# Nanobody variants against a putative uroporphyrin-III c-methyltransferase

The target was a putative uroporphyrin-III c-methyltransferase from Lactobacillales, possibly a single domain of that protein.

Target sequence: MTKIKLVRIYEHEQPAGYRILVDRLWPRGKSKKDANLDEWVKEIGPSTELRKWFNHDDTKYPEFRQKYIAELEHNPVTVSFVTRVKDELAKQDVLFLYGAKNKEHNQAVVLKEYVEQRL

Starting nanobody, numbered sequentially along the chain: QVQLQESGGGLVQAGGSLRLSCAASGSTSSIVVMGWYRQAPGKEREFVAAIYSSGNTDYADSVKGRFTISRDNAKNTVYLQMNSLKPEDTAVYYCAVVEYVTGPKVYWGQGTQVTVSS

A model of the two together, with the target as the first chain:
Amino acid sequence: MTKIKLVRIYEHEQPAGYRILVDRLWPRGKSKKDANLDEWVKEIGPSTELRKWFNHDDTKYPEFRQKYIAELEHNPVTVSFVTRVKDELAKQDVLFLYGAKNKEHNQAVVLKEYVEQRL
Amino acid sequence: QVQLQESGGGLVQAGGSLRLSCAASGSTSSIVVMGWYRQAPGKEREFVAAIYSSGNTDYADSVKGRFTISRDNAKNTVYLQMNSLKPEDTAVYYCAVVEYVTGPKVYWGQGTQVTVSS
Repeated sequence: MTKIKLVRIYEHEQPAGYRILVDRLWPRGKSKKDANLDEWVKEIGPSTELRKWFNHDDTKYPEFRQKYIAELEHNPVTVSFVTRVKDELAKQDVLFLYGAKNKEHNQAVVLKEYVEQRL
Repeated sequence: QVQLQESGGGLVQAGGSLRLSCAASGSTSSIVVMGWYRQAPGKEREFVAAIYSSGNTDYADSVKGRFTISRDNAKNTVYLQMNSLKPEDTAVYYCAVVEYVTGPKVYWGQGTQVTVSS
């Protein structure tokens, strides 16, 4: 069974699969060649305002999750992004690449949960 | 490479109706979503309605039952029928179109003013 995997883009080992960067900002220190993306879907990432408000503050994560889900519900790209991921999962694993240091409290975790509920 | 042409805005009294149109031209074969957003003065742009290539539709809670989105696939044109208009519906309405090839790309119209007087 194929699955959605969360992969920090800075990890030394990168698993095989369809590579989607889900950060709104380009990861510092990565060239386009080294990133080796299939897609960069910056539009799916949290708004600038929400990112600045969260500021990697883990104590805000439960509220961040709720706010980001609300953004996803009204984002023009959300349904088509979910459809693309569903279509690609028929062929291979899909990797949600992200830059955040905290592997458990970041937007890619929220996005994976959101997408999986709608497959 | 998608170009949008909006029409249908204007001034209307509360309780009235307007119909907005947005025609997409150019490379339209990869369009997967057509929809409408609005922005009132001093507020953030908010979702109004969308229609997907599947035919499914989605509406903001504030407009359900009053607004209807539809499309003409042959013309790549989306319509927003706005009934029972309220002063709170006053905003600039923007057409939005999502093209999806190697990732999504959103095209925005220039906006059309809708003003609902009491």

All structures, and every gain, loss or neutral effect described here, were computed rather than measured.

## 1. Tyr100 to Trp

Changing Tyr100 to Trp in the binder's CDR3 increased predicted affinity. Tyrosine had hydrogen-bonded to target Glu39 and rested against Ser80 and Arg84. Tryptophan preserved these interactions and also reached target Val41 and Phe81, while binder Pro104 gained contact with target Glu43. The larger indole ring probably covered more nonpolar surface while still offering a hydrogen-bond donor. This variant became the running best.

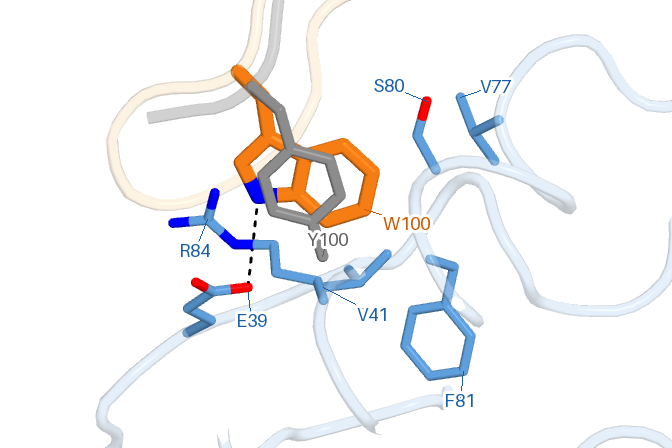
Tyr100 to Trp beside target Glu39, Val41, Ser80, Phe81 and Arg84, with the old side chain in gray, the new one in orange and target residues in blue. In every panel, a dashed line is a polar contact in that particular model; some don't hold up in repeat predictions, and the text doesn't count them.

## 2. Val33 to Ala

The modelled interface improved when Val33, in CDR1, was changed to Ala. Valine had only grazed target Pro76 and Ser80, and alanine retained just the faint contact with Ser80. No new interaction explained the gain, although removing a branched side chain may have relieved crowding. The change was carried forward alongside Trp100.

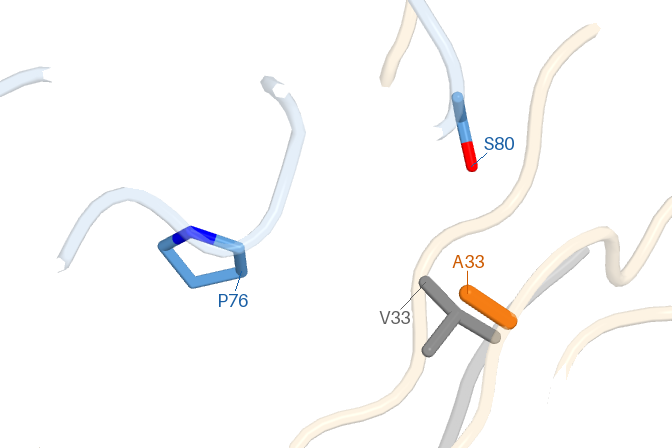
Ala in place of binder Val33, near target Pro76 and Ser80.

## 3. Ala33 to Ser

Changing the same CDR1 position from Ala33 to Ser gave a better predicted binder. Serine lightly touched target Pro76 as well as Ser80. Elsewhere, the binder's framework Phe47 came to rest against target His74, and its Ala96 against Pro76. A small polar residue may have let this face of the nanobody settle more closely. The running best now carried Ser33 and Trp100.

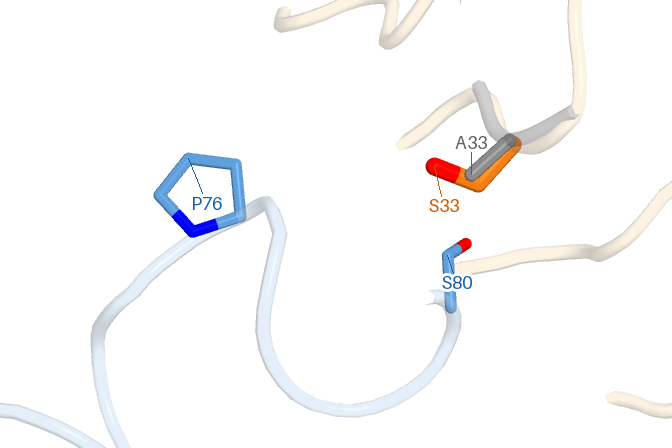
The Ala33 to Ser change, shown with target Pro76 and Ser80.

## 4. Tyr52 to Pro

Replacing Tyr52 with Pro in CDR2 left predicted affinity essentially unchanged. Proline lay against target Val79, as tyrosine had. Binder Ala50 also reached Val79, while binder Val98 lost contact with target Val77. A compact nonpolar ring thus appeared able to stand in for the aromatic one. The running best retained Tyr52.

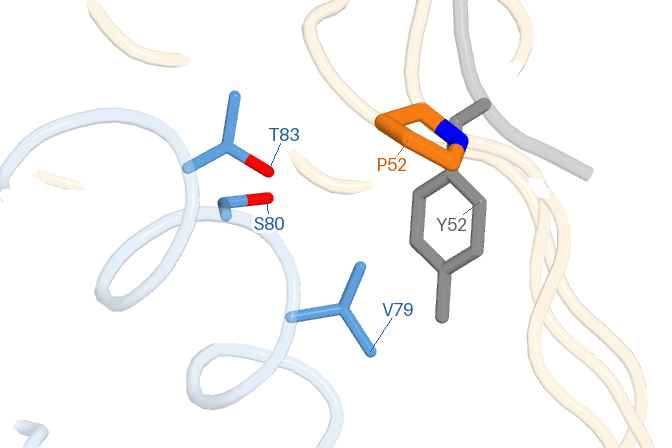
Tyr52 to Pro, with target Val79, Ser80 and Thr83.

## 5. Trp100 to Gly

With Trp100 changed to Gly in CDR3, the nanobody was far less likely to bind, by the model. No reliable bound arrangement emerged. Glycine has no side chain to replace the hydrogen bond to target Glu39 or the packing against Val41, Ser80, Phe81 and Arg84, which suggested that tryptophan served as an anchor. Trp100 was kept.

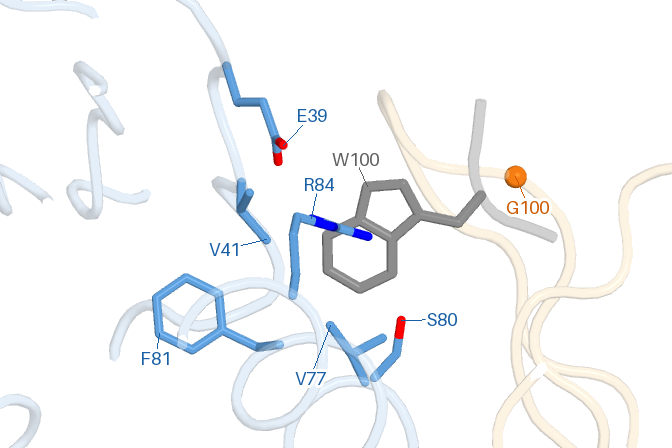
Trp100 to Gly, with target Glu39, Val41, Ser80, Phe81 and Arg84.

## 6. Ser33 to Lys

Predicted affinity decreased when Ser33 in CDR1 was changed to Lys. In place of serine's light contacts, lysine formed a hydrogen bond to the backbone of target Pro76. However, binder Phe47 lost both its packing and its backbone hydrogen bond with target His74, and binder Ala96 left Pro76. The long, charged side chain probably disturbed a fit that suited small residues. Ser33 remained.

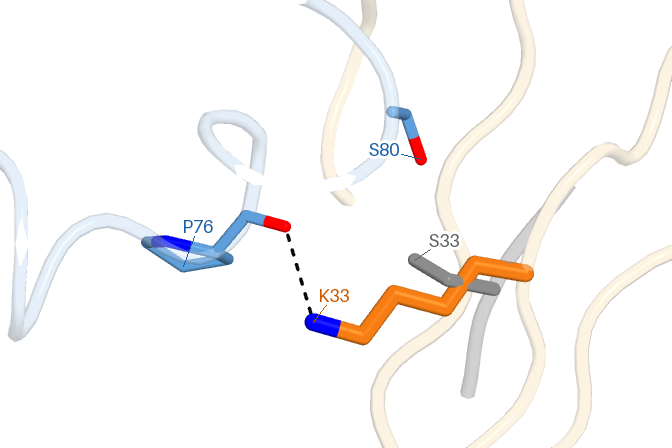
Lys in place of binder Ser33, near target Pro76 and Ser80.

## 7. Val32 to His

The Val32 to His change in CDR1 produced a much poorer predicted binder. Valine had only brushed target Ser80, whereas histidine hydrogen-bonded to it and lay against Ser80, Thr83 and Arg84. Binder Ser33 also bonded to Ser80, and the backbone of binder Arg45 to target His74. Yet binder Phe47 traded its His74 interactions for contact with Val79, and binder Val98 left target Val77. The larger ring seemed to shift the nanobody into a less favorable position. Val32 was retained.

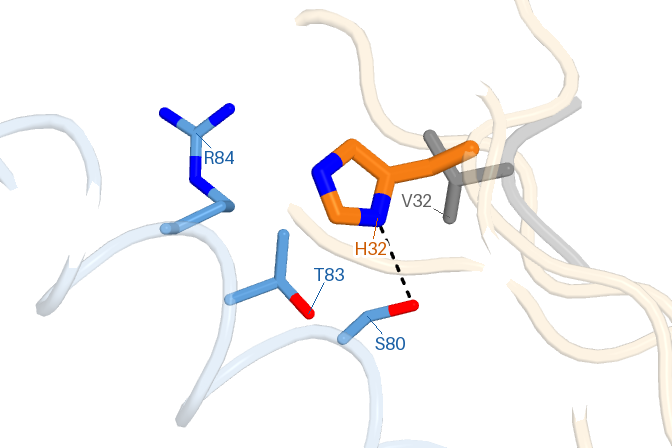
Val32 to His, shown with target Ser80, Thr83 and Arg84.

## 8. Ala96 to Leu

The modelled interface deteriorated after Ala96, at the base of CDR3, was changed to Leu. Both side chains contacted target Pro76. With leucine, binder Tyr37 gained a hydrogen bond to the backbone of target His74, but binder Phe47 lost its interactions with His74 and binder Trp108 lost Pro76. The extra bulk probably crowded the residues surrounding the proline. The running best kept Ala96.

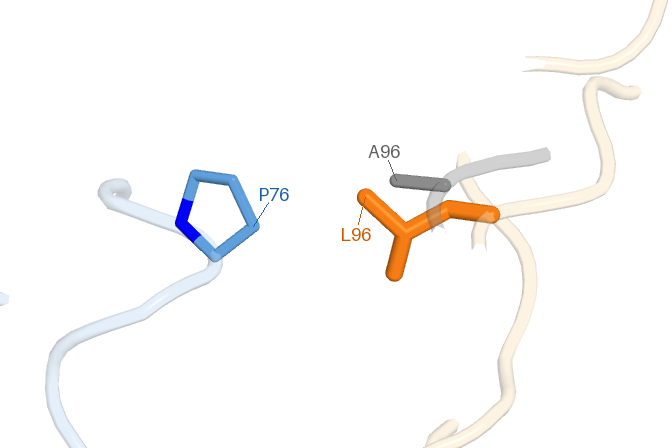
Ala96 to Leu beside target Pro76.

## 9. Val32 to Ile

Changing Val32 to Ile in CDR1 lowered predicted affinity. Isoleucine made firmer contact with target Ser80 than valine had, and target Val77 exchanged its contact with binder Val98 for one with Trp100. Even one added methylene group may have been enough to nudge the neighboring CDR3. The change was not adopted.

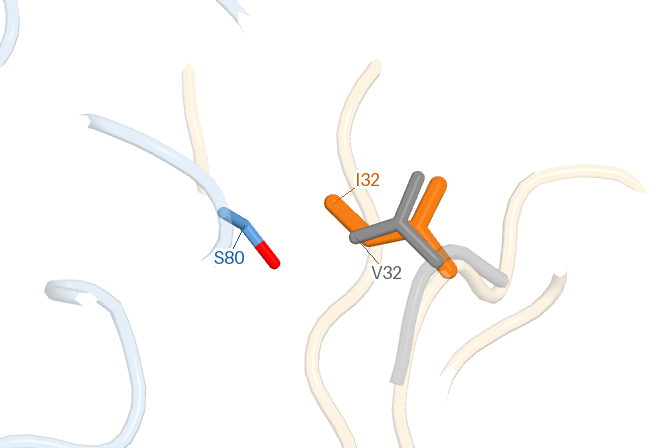
Ile in place of binder Val32, next to target Ser80.

## 10. Pro104 to Glu

Changing Pro104 to Glu in CDR3 made binding far less likely, by the model. Proline had nestled against target Val41, Glu43 and Val77, but the variant could not be placed on the target with confidence. A carboxylate would be expected to suit neither the valines nor the like-charged Glu43, and losing proline may also have loosened the loop. Pro104 stayed.

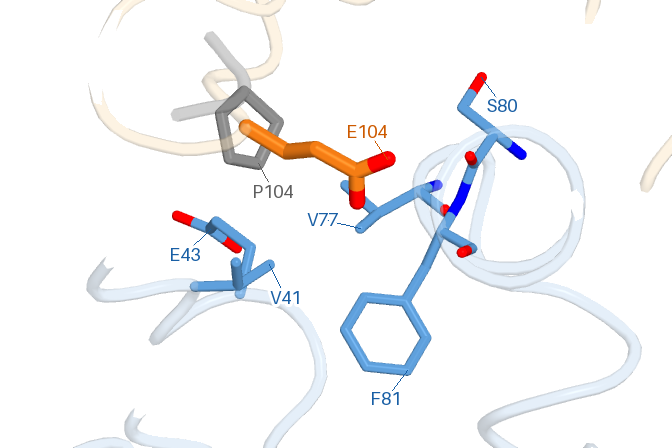
Pro104 to Glu, with target Val41, Glu43, Val77 and Phe81.

## 11. Asp58 to Ile

Predicted affinity fell sharply when Asp58 in CDR2 was changed to Ile. Aspartate had only skimmed target Val79, whereas isoleucine sat firmly against it. This pairing was chemically reasonable, but binder Phe47 lost its hydrogen bond and packing with target His74, and binder Ala96 lost target Pro76. The new contact apparently came at the expense of the wider fit. Asp58 was kept.

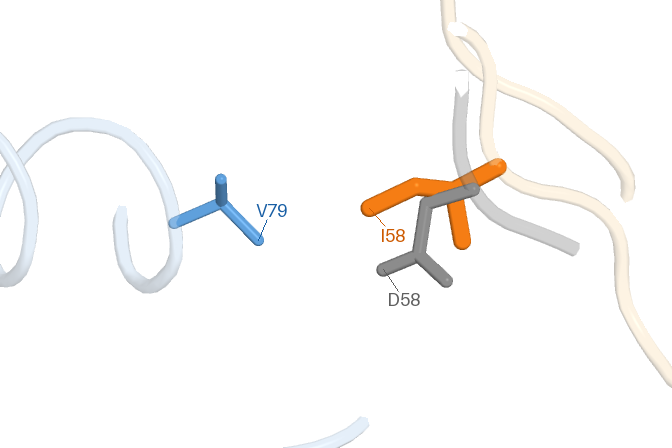
The Asp58 to Ile change beside target Val79.

## 12. Val32 to Tyr

With Val32 in CDR1 changed to Tyr, the modelled interface deteriorated greatly. Tyrosine extended valine's faint contact into packing against target Ser80 and Arg84. Binder Ser33 gained a hydrogen bond to Ser80, and binder Glu44 reached target His74. As with histidine here, binder Phe47 moved from His74 to Val79, and this time binder Ala96 lost target Pro76. Added bulk again appeared to displace the nanobody, and Val32 remained.

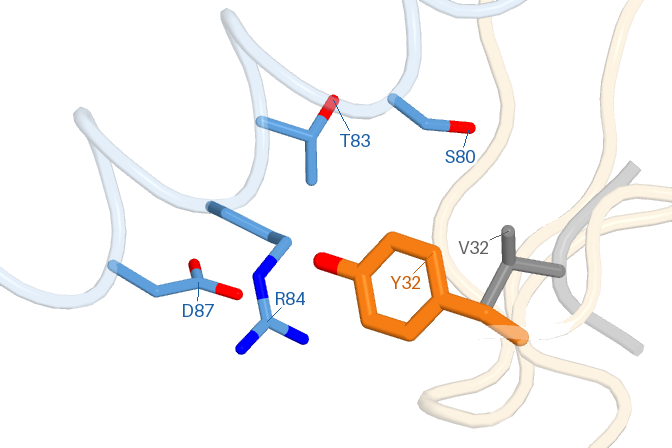
Val32 to Tyr, with target Ser80, Thr83, Arg84 and Asp87.

## 13. Trp100 to Gln

The variant with Trp100 changed to Gln in CDR3 was a far poorer predicted binder. Its position on the target was left uncertain. Glutamine could in principle donate a hydrogen bond to target Glu39, but it lacks the broad ring that had covered Val41, Ser80, Phe81 and Arg84. Together with the glycine and tyrosine results, this pointed to a need for aromatic surface. The running best kept Trp100.

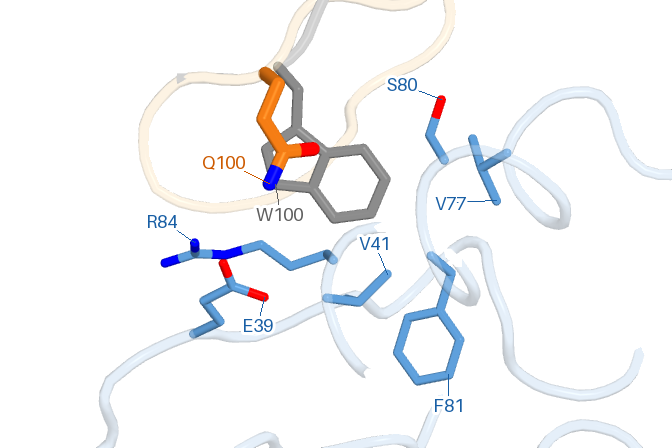
Gln in place of binder Trp100, with target Glu39, Val41, Ser80, Phe81 and Arg84.

## 14. Thr102 to Val

Changing Thr102 to Val in CDR3 had little effect on predicted affinity. Threonine had made glancing contact with target Glu39, and the similarly shaped valine brushed both Asp38 and Glu39. The hydroxyl therefore seemed to contribute little at this edge of the interface. Thr102 was left in place.

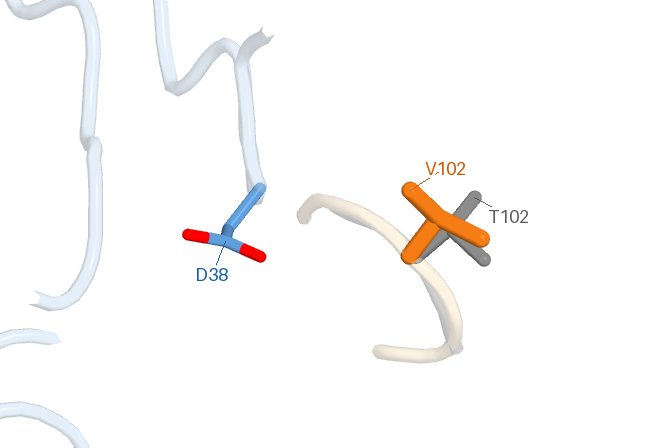
Thr102 to Val near target Asp38.

## 15. Tyr52 to Trp

Replacing Tyr52 with Trp in CDR2 caused a large decrease in predicted affinity. Tryptophan still contacted target Val79, but binder Phe47 lost its backbone hydrogen bond to target His74, and Trp100 replaced Val98 as a partner of target Val77. Since the smaller proline had been tolerated, the indole may have been too bulky to fit without moving the nanobody. Tyr52 was retained.

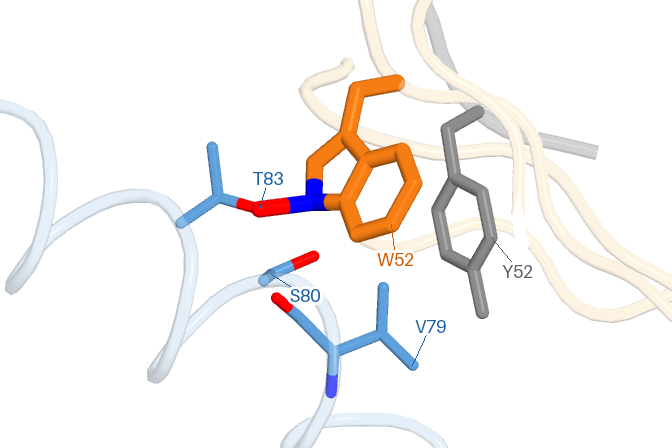
Trp in place of binder Tyr52, with target Val79, Ser80 and Thr83.

## 16. Pro104 to Val

A poorer predicted binder resulted from changing Pro104 to Val in CDR3. Valine kept proline's contacts with target Glu43 and Val77 but lost Val41. Binder Val98 left Val77 as Trp100 moved against it. Nonpolar character appeared to preserve much of the fit, although proline's ring shape or backbone constraint probably mattered too. The change was discarded.

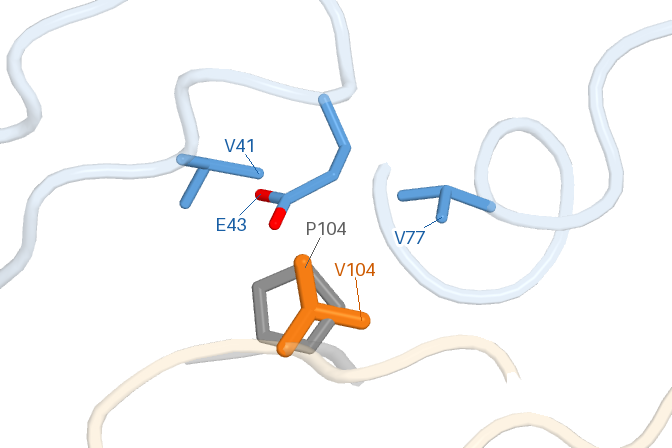
Pro104 to Val beside target Val41, Glu43 and Val77.

## 17. Tyr52 to Lys

When Tyr52 in CDR2 was changed to Lys, the nanobody became much less likely to bind, by the model. Lysine maintained contact with target Val79 and added packing and a hydrogen bond with Thr83, while binder Ser33 bonded to target Ser80. However, binder Phe47 lost its interactions with target His74, and binder Val98 lost Val77. A long, charged side chain seemed ill suited to this nonpolar spot, despite the new hydrogen bonds. Tyr52 stayed.

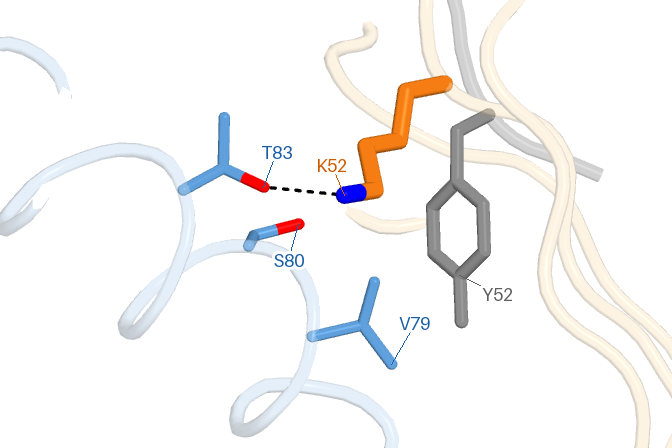
Tyr52 to Lys, shown with target Val79, Ser80 and Thr83.

## 18. Pro104 to Arg

Changing Pro104 to Arg in CDR3 greatly decreased predicted affinity. The model found no dependable way to dock this variant. Arginine might have paired with target Glu43, but it was probably too large and polar for the space proline had filled beside Val41 and Val77. Neither charge had been tolerated here, and Pro104 was kept.

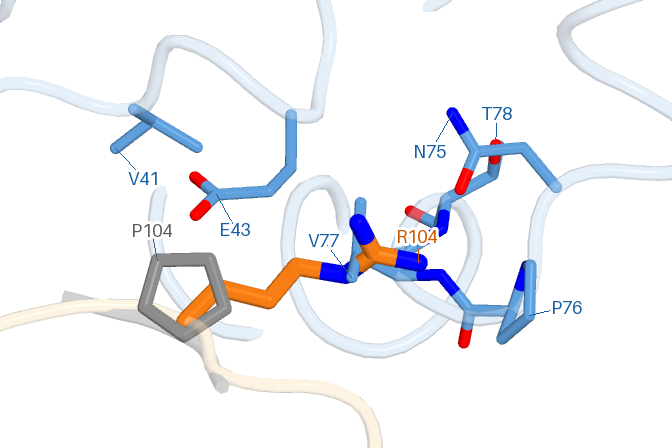
The Pro104 to Arg variant laid onto the earlier design's pose, with target Val41, Glu43, Pro76 and Val77.

## 19. Thr102 to Ile

The modelled interface was about as good after Thr102 in CDR3 was changed to Ile. Threonine's slight contact with target Glu39 disappeared, and isoleucine found no consistent partner. As with valine, the result suggested a peripheral position. The running best was unchanged.

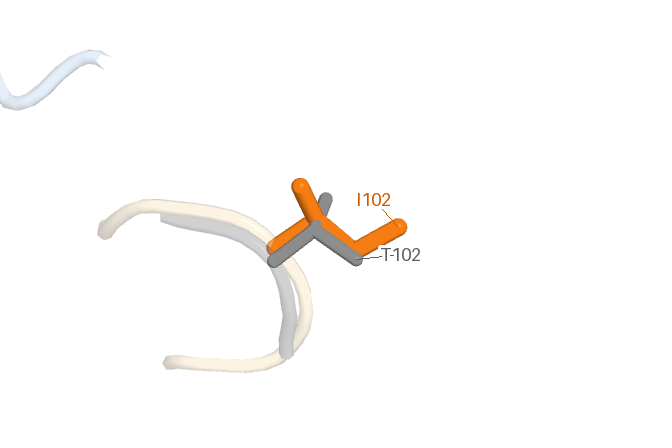
Thr102 to Ile, with no target residue close enough to be drawn.

## Final design and what the target wants

The best design overall was variant 3, which combined Tyr100 to Trp with Val33 to Ser. It was a far better predicted binder than the starting nanobody, and its interface was modelled with confidence.

Final sequence: QVQLQESGGGLVQAGGSLRLSCAASGSTSSIVSMGWYRQAPGKEREFVAAIYSSGNTDYADSVKGRFTISRDNAKNTVYLQMNSLKPEDTAVYYCAVVEWVTGPKVYWGQGTQVTVSS

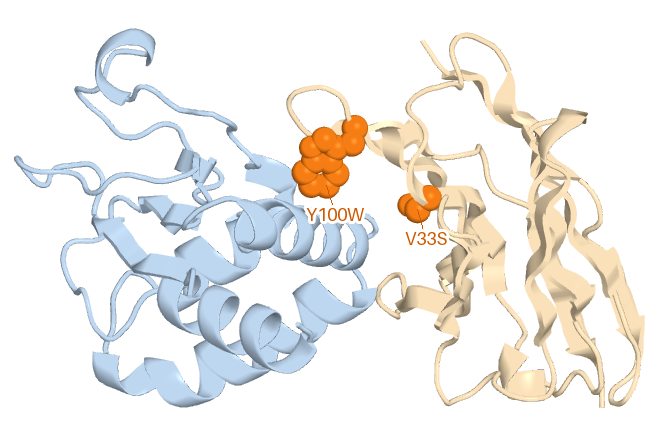
The whole final complex, with the target in pale blue, the binder in pale orange and the side chains that differ from the start as orange spheres.

The predictions favored an interface anchored by CDR3. Binder position 100 called for a large aromatic donor, with tryptophan best able to bond to target Glu39 while covering Val41, Ser80, Phe81 and Arg84. The backbone of binder Val101 also bonded to Arg84. At position 104, proline was preferred against target Val41, Glu43 and Val77.

Around target Pro76, the favored arrangement was a largely nonpolar cluster of binder Tyr37, Ala96, Val98, Val106 and Trp108, with Val98 also reaching target Val77 and Phe47 engaging target His74. Of these binder residues, only Ala96 was varied. The model preferred small side chains at positions 32, 33 and 96, namely Val, Ser and Ala. It accepted Tyr or Pro at position 52, against target Val79, and Thr, Val or Ile at position 102.

The predictions argued against removing the ring at position 100, placing a charge at 104, enlarging 32, 33 or 96, and introducing Trp or Lys at 52 or Ile at 58. New hydrogen bonds and packing often accompanied lower predicted affinity when existing contacts with target His74, Pro76 or Val77 were lost, so the model favored preserving that broader fit.